The target is the F subunit of the vacuolar H+-transporting two-sector ATPase from Vulcanisaeta. The site spans strands, helices and loops, and mixes nonpolar side chains with charged ones.

Target sequence: MSENVRAVVLGDEHTVYTFKLLGFEGRVINENENILAIIKELSVEEGVGAILITSNLVDRVREDFDKLRMKMRKPMLIEIPSLREMKFKEVNYLAILRSVLGI

Starting minibinder, 88 residues: DAEISVIDPKEARKLSKEIYDKLKKGLVKIETITIVKAYDGTLEWIIIYFDKESDKGFIVFYNTALGGQALVMKMPKKLFEKVVSIVN

Here is the predicted structure of the unmutated complex.
Amino acid sequence: MSENVRAVVLGDEHTVYTFKLLGFEGRVINENENILAIIKELSVEEGVGAILITSNLVDRVREDFDKLRMKMRKPMLIEIPSLREMKFKEVNYLAILRSVLGI
Amino acid sequence: DAEISVIDPKEARKLSKEIYDKLKKGLVKIETITIVKAYDGTLEWIIIYFDKESDKGFIVFYNTALGGQALVMKMPKKLFEKVVSIVN
């Protein structure tokens, strides 16, 4: 079942700015902010269906983040690389898609 | 304006099969696939592609947590061109 949702990006200023241009909401996370508390705060906001967090931020709370992701279906917790890291890669797209499909 | 939705495991697998089938027919163009490694064995990947039949661009964020989920961002061609310029 699909539904339109708010998706919030947590990351550095460059990443948040760029994703906001694409239609995401975003919050720049400073070095001293509690990432897990922010995730919990966002998880109770109406209409938030996904939270996207940059890998460098997830790394600061890796174990707890992974535990949350394994028990919290909504909002969907998504780890993202920086946009620069989403460059064109690997040419065997059929093999990748087949692997995801289990065929 | 982009449309953003979350789809369940069945819908995510159906989407992946649709992308695969269309790719074989030349009906989609994949710009990138990025595999994000997770420490708990969860696989995450992001696919950015253009669907020639619908004339729309897509970013799909998939992970295997909780049996699988996907965040689907569907966008007009002009917005998708900005995405491509950012990731290239």

All structures and binding changes here come from a computer model's assessment of each variant's interface, and none is measured. Each step makes one or more swaps in the parent, meaning the best binder so far, and is compared with it.

If you try Tyr20Leu + Glu44Thr in the binder, what do you expect for binding?

Prediction: A decline. On the binder's first helix, Tyr20 lies against target Leu94, Leu97, Arg98 and Leu101, whereas leucine only grazes Leu101. On the third strand, Thr44 keeps a hydrogen bond to the backbone of target Glu79 but lacks the salt bridge to target Arg69. This step cannot separate the two effects.

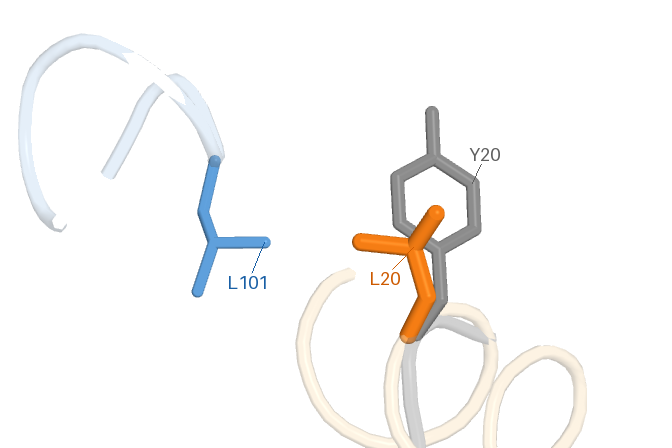
Tyr20Leu near target Leu101, with the old binder laid onto the new pose, the old side chain gray, the new one orange and target residues blue. The close-ups each come from a single predicted structure, whose polar contacts are dashed; the description keeps to bonds found in a majority of the models.

How does Val83Phe affect recognition of the target?

Prediction: Recognition improves. Valine on the binder's second helix touches target Leu22, and phenylalanine reaches Thr18 as well. The larger ring probably covers this target helix more fully. The swap is carried forward.

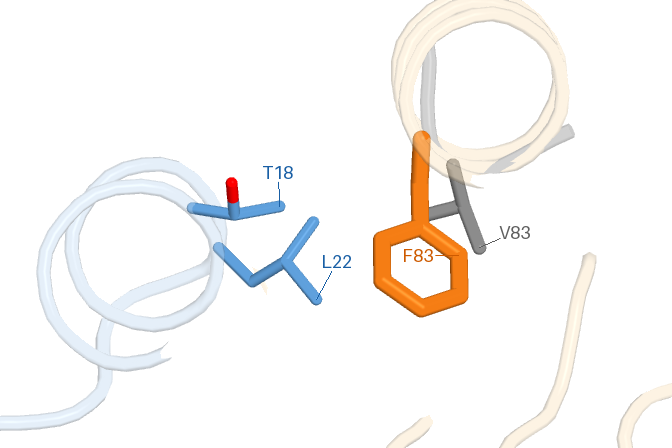
Val83Phe with target Thr18 and Leu22.

Would ordering Asn63Val give you a better binder than the parent?

Prediction: Yes, a better binder. Asparagine on the fourth strand makes only glancing contacts in the parent, while valine rests against target Met76 and Ile78. A nonpolar side chain that favors strands seems to suit these greasy neighbors. Val63 is kept.

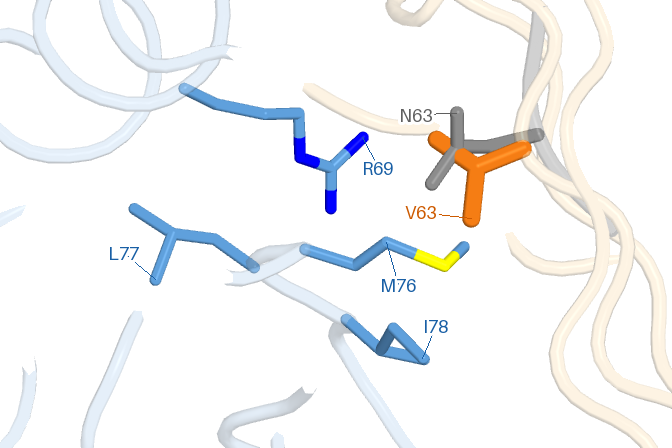
Asn63Val with target Arg69, Met76, Leu77 and Ile78.

What would you anticipate for binding with Thr32Pro?

Prediction: A decline. Both residues merely brush the target around Phe88, but the binder's adjacent Ile33 loses contact with target Ile96 and Leu97. Proline has no backbone amide hydrogen and may distort the second strand, where it sits.

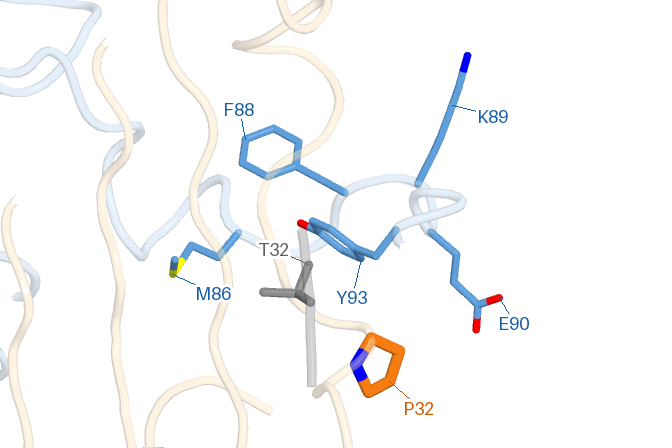
Thr32Pro with target Met86, Phe88, Glu90 and Tyr93.

What does Ile33Trp + Leu71Tyr + Met73Trp do to recognition?

Prediction: Recognition suffers greatly. In the parent, Ile33 meets target Tyr93, Ile96 and Leu97. On the fifth strand, Leu71 meets target Ala50, Leu52 and Ile78, and Met73 meets target Leu22 and Phe24. The variant cannot be placed reliably on the target, so its contacts are unknown. Three bulky rings may overfill the interface, but none can be blamed individually.

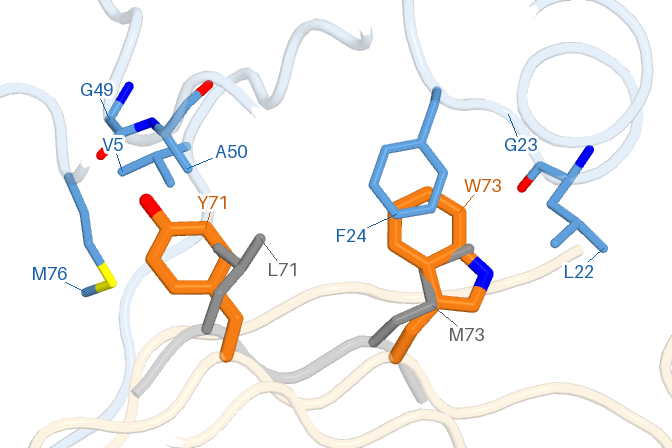
Leu71Tyr and Met73Trp with target Leu22, Phe24, Ala50 and Met76.

Would Asp40Ser give you a better binder?

Prediction: No, an equivalent one. Neither residue holds a consistent contact with the target from this binder loop, which may be why removing the charge matters little. The parent keeps Asp40.

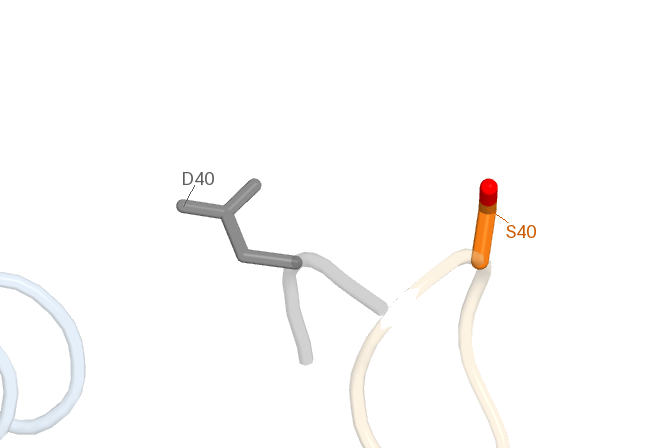
Asp40Ser, with the old binder laid onto the new pose and no target residue near enough to draw.

If you try Ile30Tyr, what happens to binding?

Prediction: It declines. Isoleucine on the second strand touches target Tyr93, and tyrosine adds target Leu97. Elsewhere, binder Asp40 comes near the similarly charged target Asp66. These contacts do not clearly explain the decline.

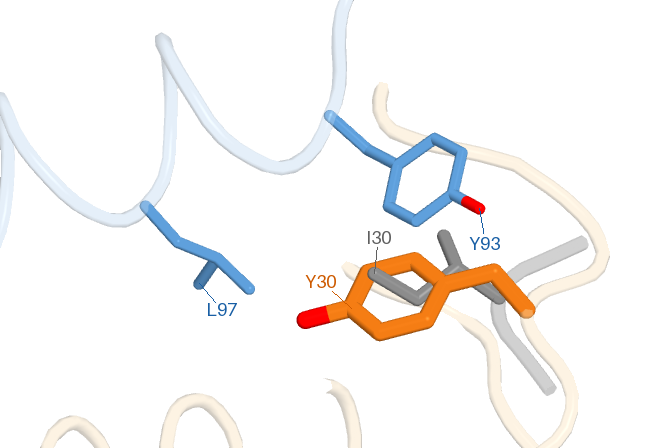
Ile30Tyr with target Tyr93 and Leu97.

How well does the binder recognize the target after Lys37Tyr + Glu44Lys?

Prediction: Less well. Binder position 37, on the second strand, hardly engages the target either way. Glu44 pairs with target Arg69 and contacts target Ile78 and Glu79, while lysine only skims Arg69. Binder Val63 also loses target Met76 and Ile78. A positive charge beside arginine is a plausible cause, though it is not tested alone.

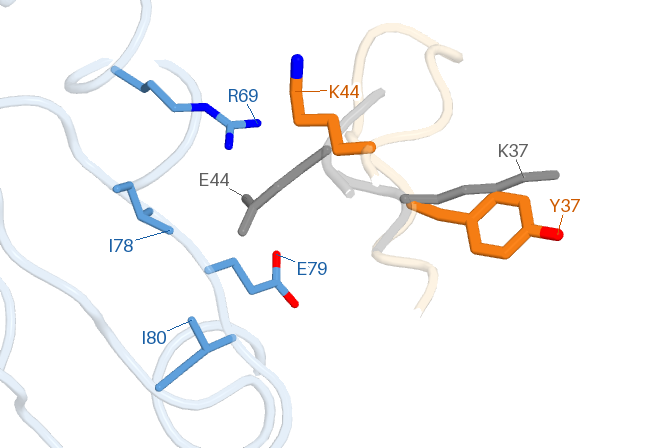
Lys37Tyr and Glu44Lys with target Arg69, Ile78, Glu79 and Ile80.

Would ordering Val6Ile + Tyr20Leu + Thr32Ala improve on the parent?

Prediction: No, it gives a worse binder. On the first strand, Ile6 keeps valine's contacts and adds target Gly49, while binder position 32 stays marginal. Leu20 retains target Leu94 and Leu97 but gives up Arg98, Leu101 and Ile103. Both variants containing Tyr20Leu decline, which suggests that the ring's reach matters, although neither isolates it.

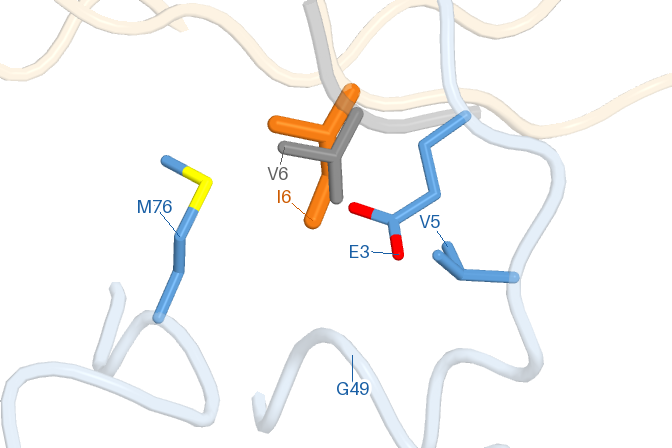
Val6Ile with target Glu3, Val5, Gly49 and Met76.

What outcome for binding do you expect from Leu71Val?

Prediction: A decline. Leucine reaches target Ala50, Leu52 and Ile78. Valine keeps Ile78 and picks up target Met76 but loses the other two, so it is probably too short to fill this nonpolar patch on the target's strands.

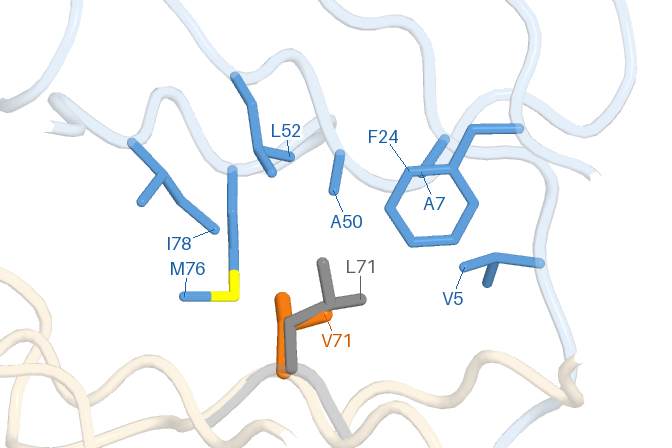
Leu71Val with target Ala50, Leu52, Met76 and Ile78.

What is the effect of Ser16Leu + Tyr39Pro + Trp45Tyr on recognition?

Prediction: Recognition improves. On the first helix, Leu16 settles against target Leu101, which serine scarcely reaches. In a loop, Pro39 meets target Arg62, where the parent's tyrosine has no lasting contact. On the third strand, Tyr45 keeps target Val100 and trades Leu97 for Ile96. Added nonpolar contact may help, but the credit belongs to the set, and all three swaps enter the parent.

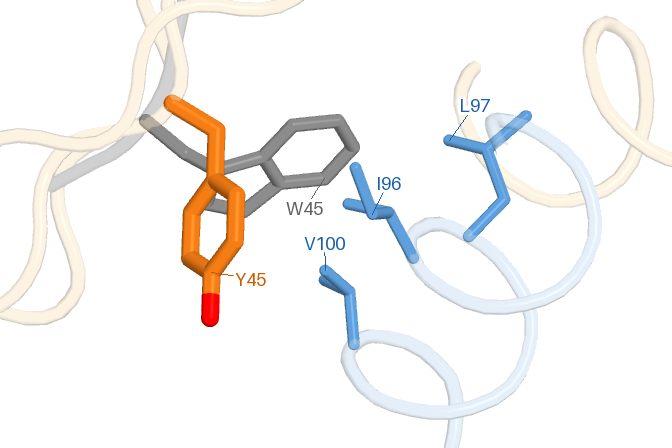
Trp45Tyr with target Ile96, Leu97 and Val100.

Would Ile4Thr + Asp40Glu + Leu71Lys be a better binder to order?

Prediction: No, a far worse one. On the first strand, Thr4 loses isoleucine's contacts with target Ala7 and Phe24. Glu40, like aspartate, sits near target Asp66. Lys71 loses target Phe24 and Leu52 and brings a charge among target Ala50, Met76 and Ile78. Burying that charge is probably costly, though the swaps are not separated.

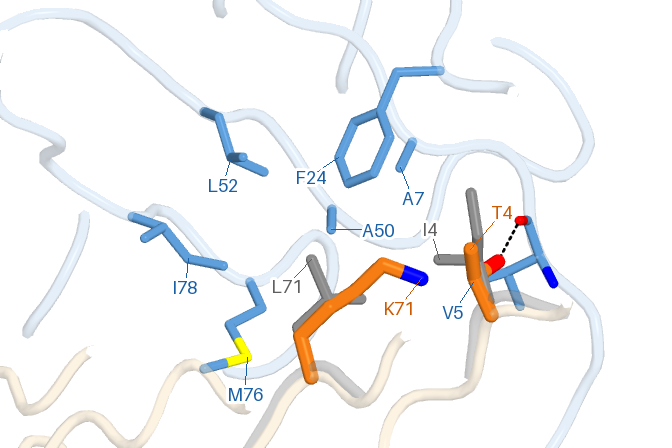
Ile4Thr and Leu71Lys with target Ala7, Phe24, Ala50, Leu52 and Ile78.

If you try Ile47Glu, how does binding respond?

Prediction: Essentially no change. Either residue on the third strand only grazes target Leu97, so the charge may be tolerated because it is peripheral to the interface. The parent keeps Ile47.

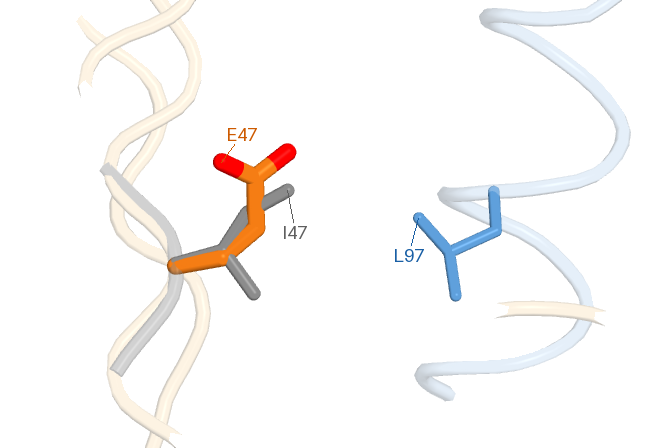
Ile47Glu with target Leu97.

How does Leu79Met affect recognition?

Prediction: It looks essentially the same. Both side chains reach target Leu22 from the second helix, and their similar size and nonpolar character seem to serve equally well. Leu79 stays.

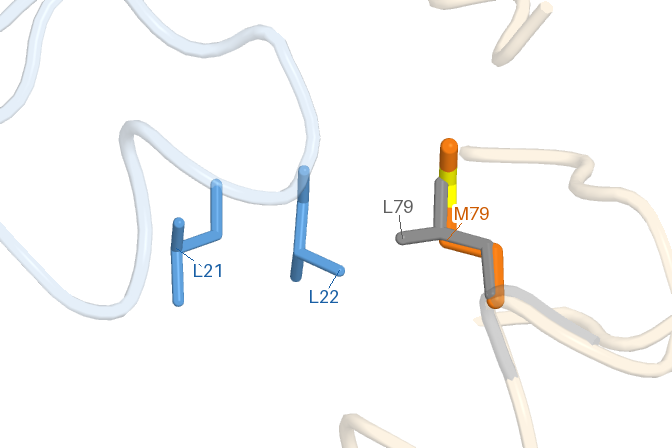
Leu79Met with target Leu21 and Leu22.

Would ordering Ile4Asn + Val63Asp get you a better binder?

Prediction: No, a worse one. Asn4 keeps the backbone hydrogen bond to target Val5 but sets a polar group against target Ala7 and Phe24. Asp63 gains a salt bridge to target Arg69 and loses target Met76 and Ile78. The new charge pair apparently cannot make up for poorer nonpolar matching at one or both positions.

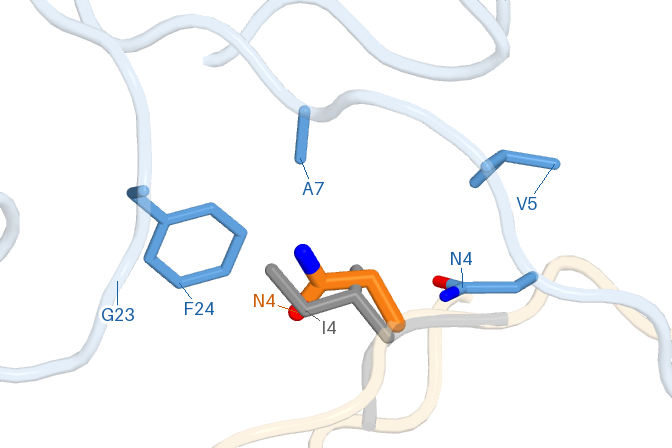
Ile4Asn with target Val5, Ala7 and Phe24.

What do you anticipate for binding with Ile33Met?

Prediction: Essentially no change. Methionine covers target Tyr93, Ile96 and Leu97 as isoleucine does, although a backbone hydrogen bond from binder Glu31 to target Tyr93 disappears. A flexible nonpolar chain seems an adequate substitute. The parent retains Ile33.

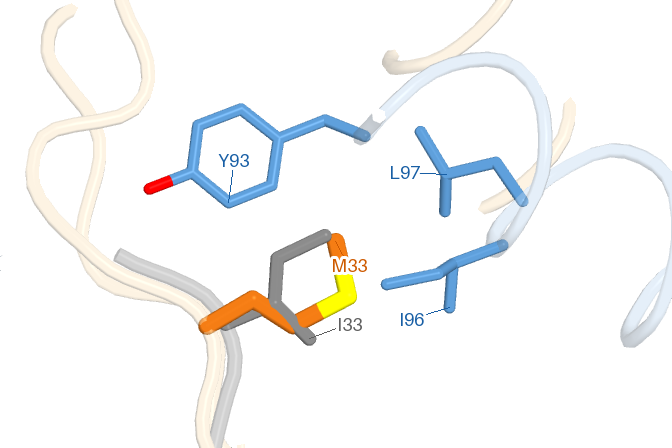
Ile33Met with target Tyr93, Ile96 and Leu97.

What does Glu31Tyr + Glu44Thr mean for recognition?

Prediction: Recognition improves. On the second strand, Tyr31 keeps the backbone hydrogen bond to target Tyr93 and adds contact with target Phe88. Thr44 hardly meets the target, giving up both the salt bridge to Arg69 and a possible repulsion from Glu79. Binder Asp40 now pairs with target Arg69. The aromatic contact and rearranged charges may both contribute, and both swaps are kept. Glu44Thr also appears in the first step's decline, so a group's outcome is a poor guide to any one member.

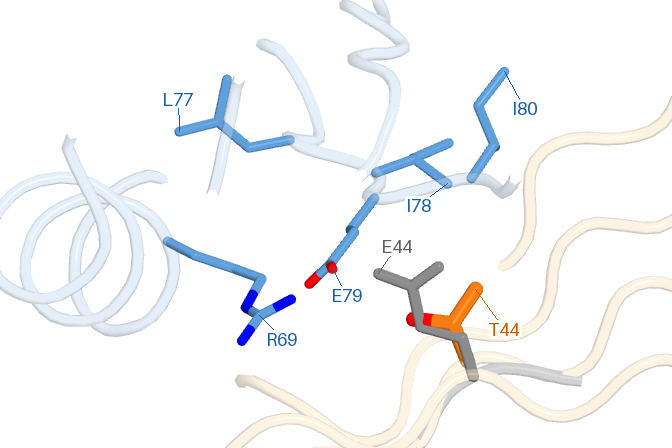
Glu44Thr with target Arg69, Leu77, Ile78, Glu79 and Ile80.

Would Ile4Tyr + Ile47Phe + Gln69Trp give you a better binder than the parent?

Prediction: No, an equivalent binder. Tyr4 keeps target Ala7 and Phe24 and adds Arg6 and Gly23, but loses the backbone pairing with target Val5. Phe47 makes fuller contact with target Leu97. On the fifth strand, Trp69 leans on target Arg73 in place of glutamine's hydrogen bond to its backbone. Gains and losses may cancel, and the parent stands.

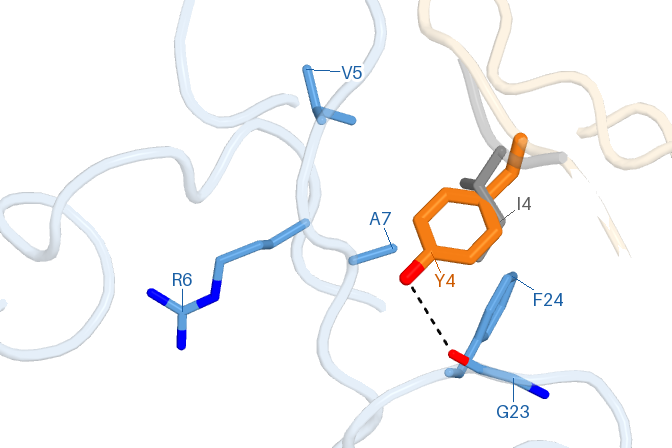
Ile4Tyr with target Val5, Arg6, Ala7, Gly23 and Phe24.

The best design overall carries Ser16Leu + Glu31Tyr + Tyr39Pro + Glu44Thr + Trp45Tyr + Asn63Val + Val83Phe. It is predicted to bind far better than the start, with a confidently modelled interface.

Final sequence: DAEISVIDPKEARKLLKEIYDKLKKGLVKIYTITIVKAPDGTLTYIIIYFDKESDKGFIVFYVTALGGQALVMKMPKKLFEKFVSIVN

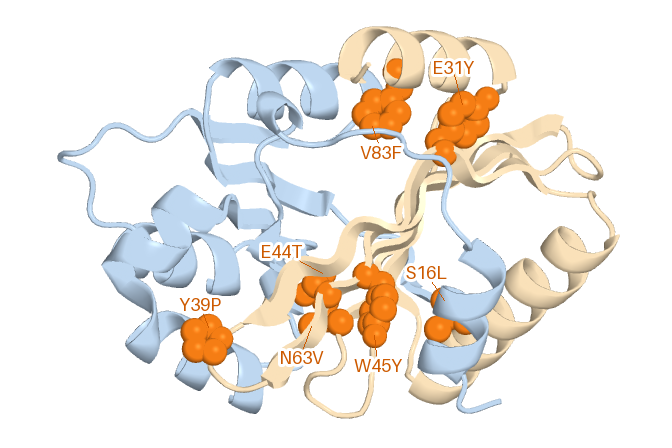
The final complex, with the target pale blue, the binder pale orange and side chains that differ from the start as orange spheres.

The predictions favor broad, well-fitted nonpolar contact with this target. Against the target's strands and nearby Phe24, they favor leucine at binder position 71 and valine at 63, supported by Ile4, Phe61 and Met73 and by backbone pairing along the binder's first strand. Target Thr18 and Leu22 are better served by phenylalanine than valine at binder position 83. The target stretch from Tyr93 to Leu101 suits tyrosine at binder position 20 and isoleucine or methionine at 33. Binder Leu16, Tyr31, Pro39, Thr44 and Tyr45 are supported only as members of their groups, while positions 40, 47 and 79 tolerate the single swaps tried.

The predictions disfavor proline at binder position 32, tyrosine at 30 and shortening Leu71 to valine. With less certainty, because the swaps come in groups, they also argue against shrinking Tyr20, placing lysine at 44 or 71, putting small polar residues at 4 or 63, and crowding 33, 71 and 73 with large rings all at once.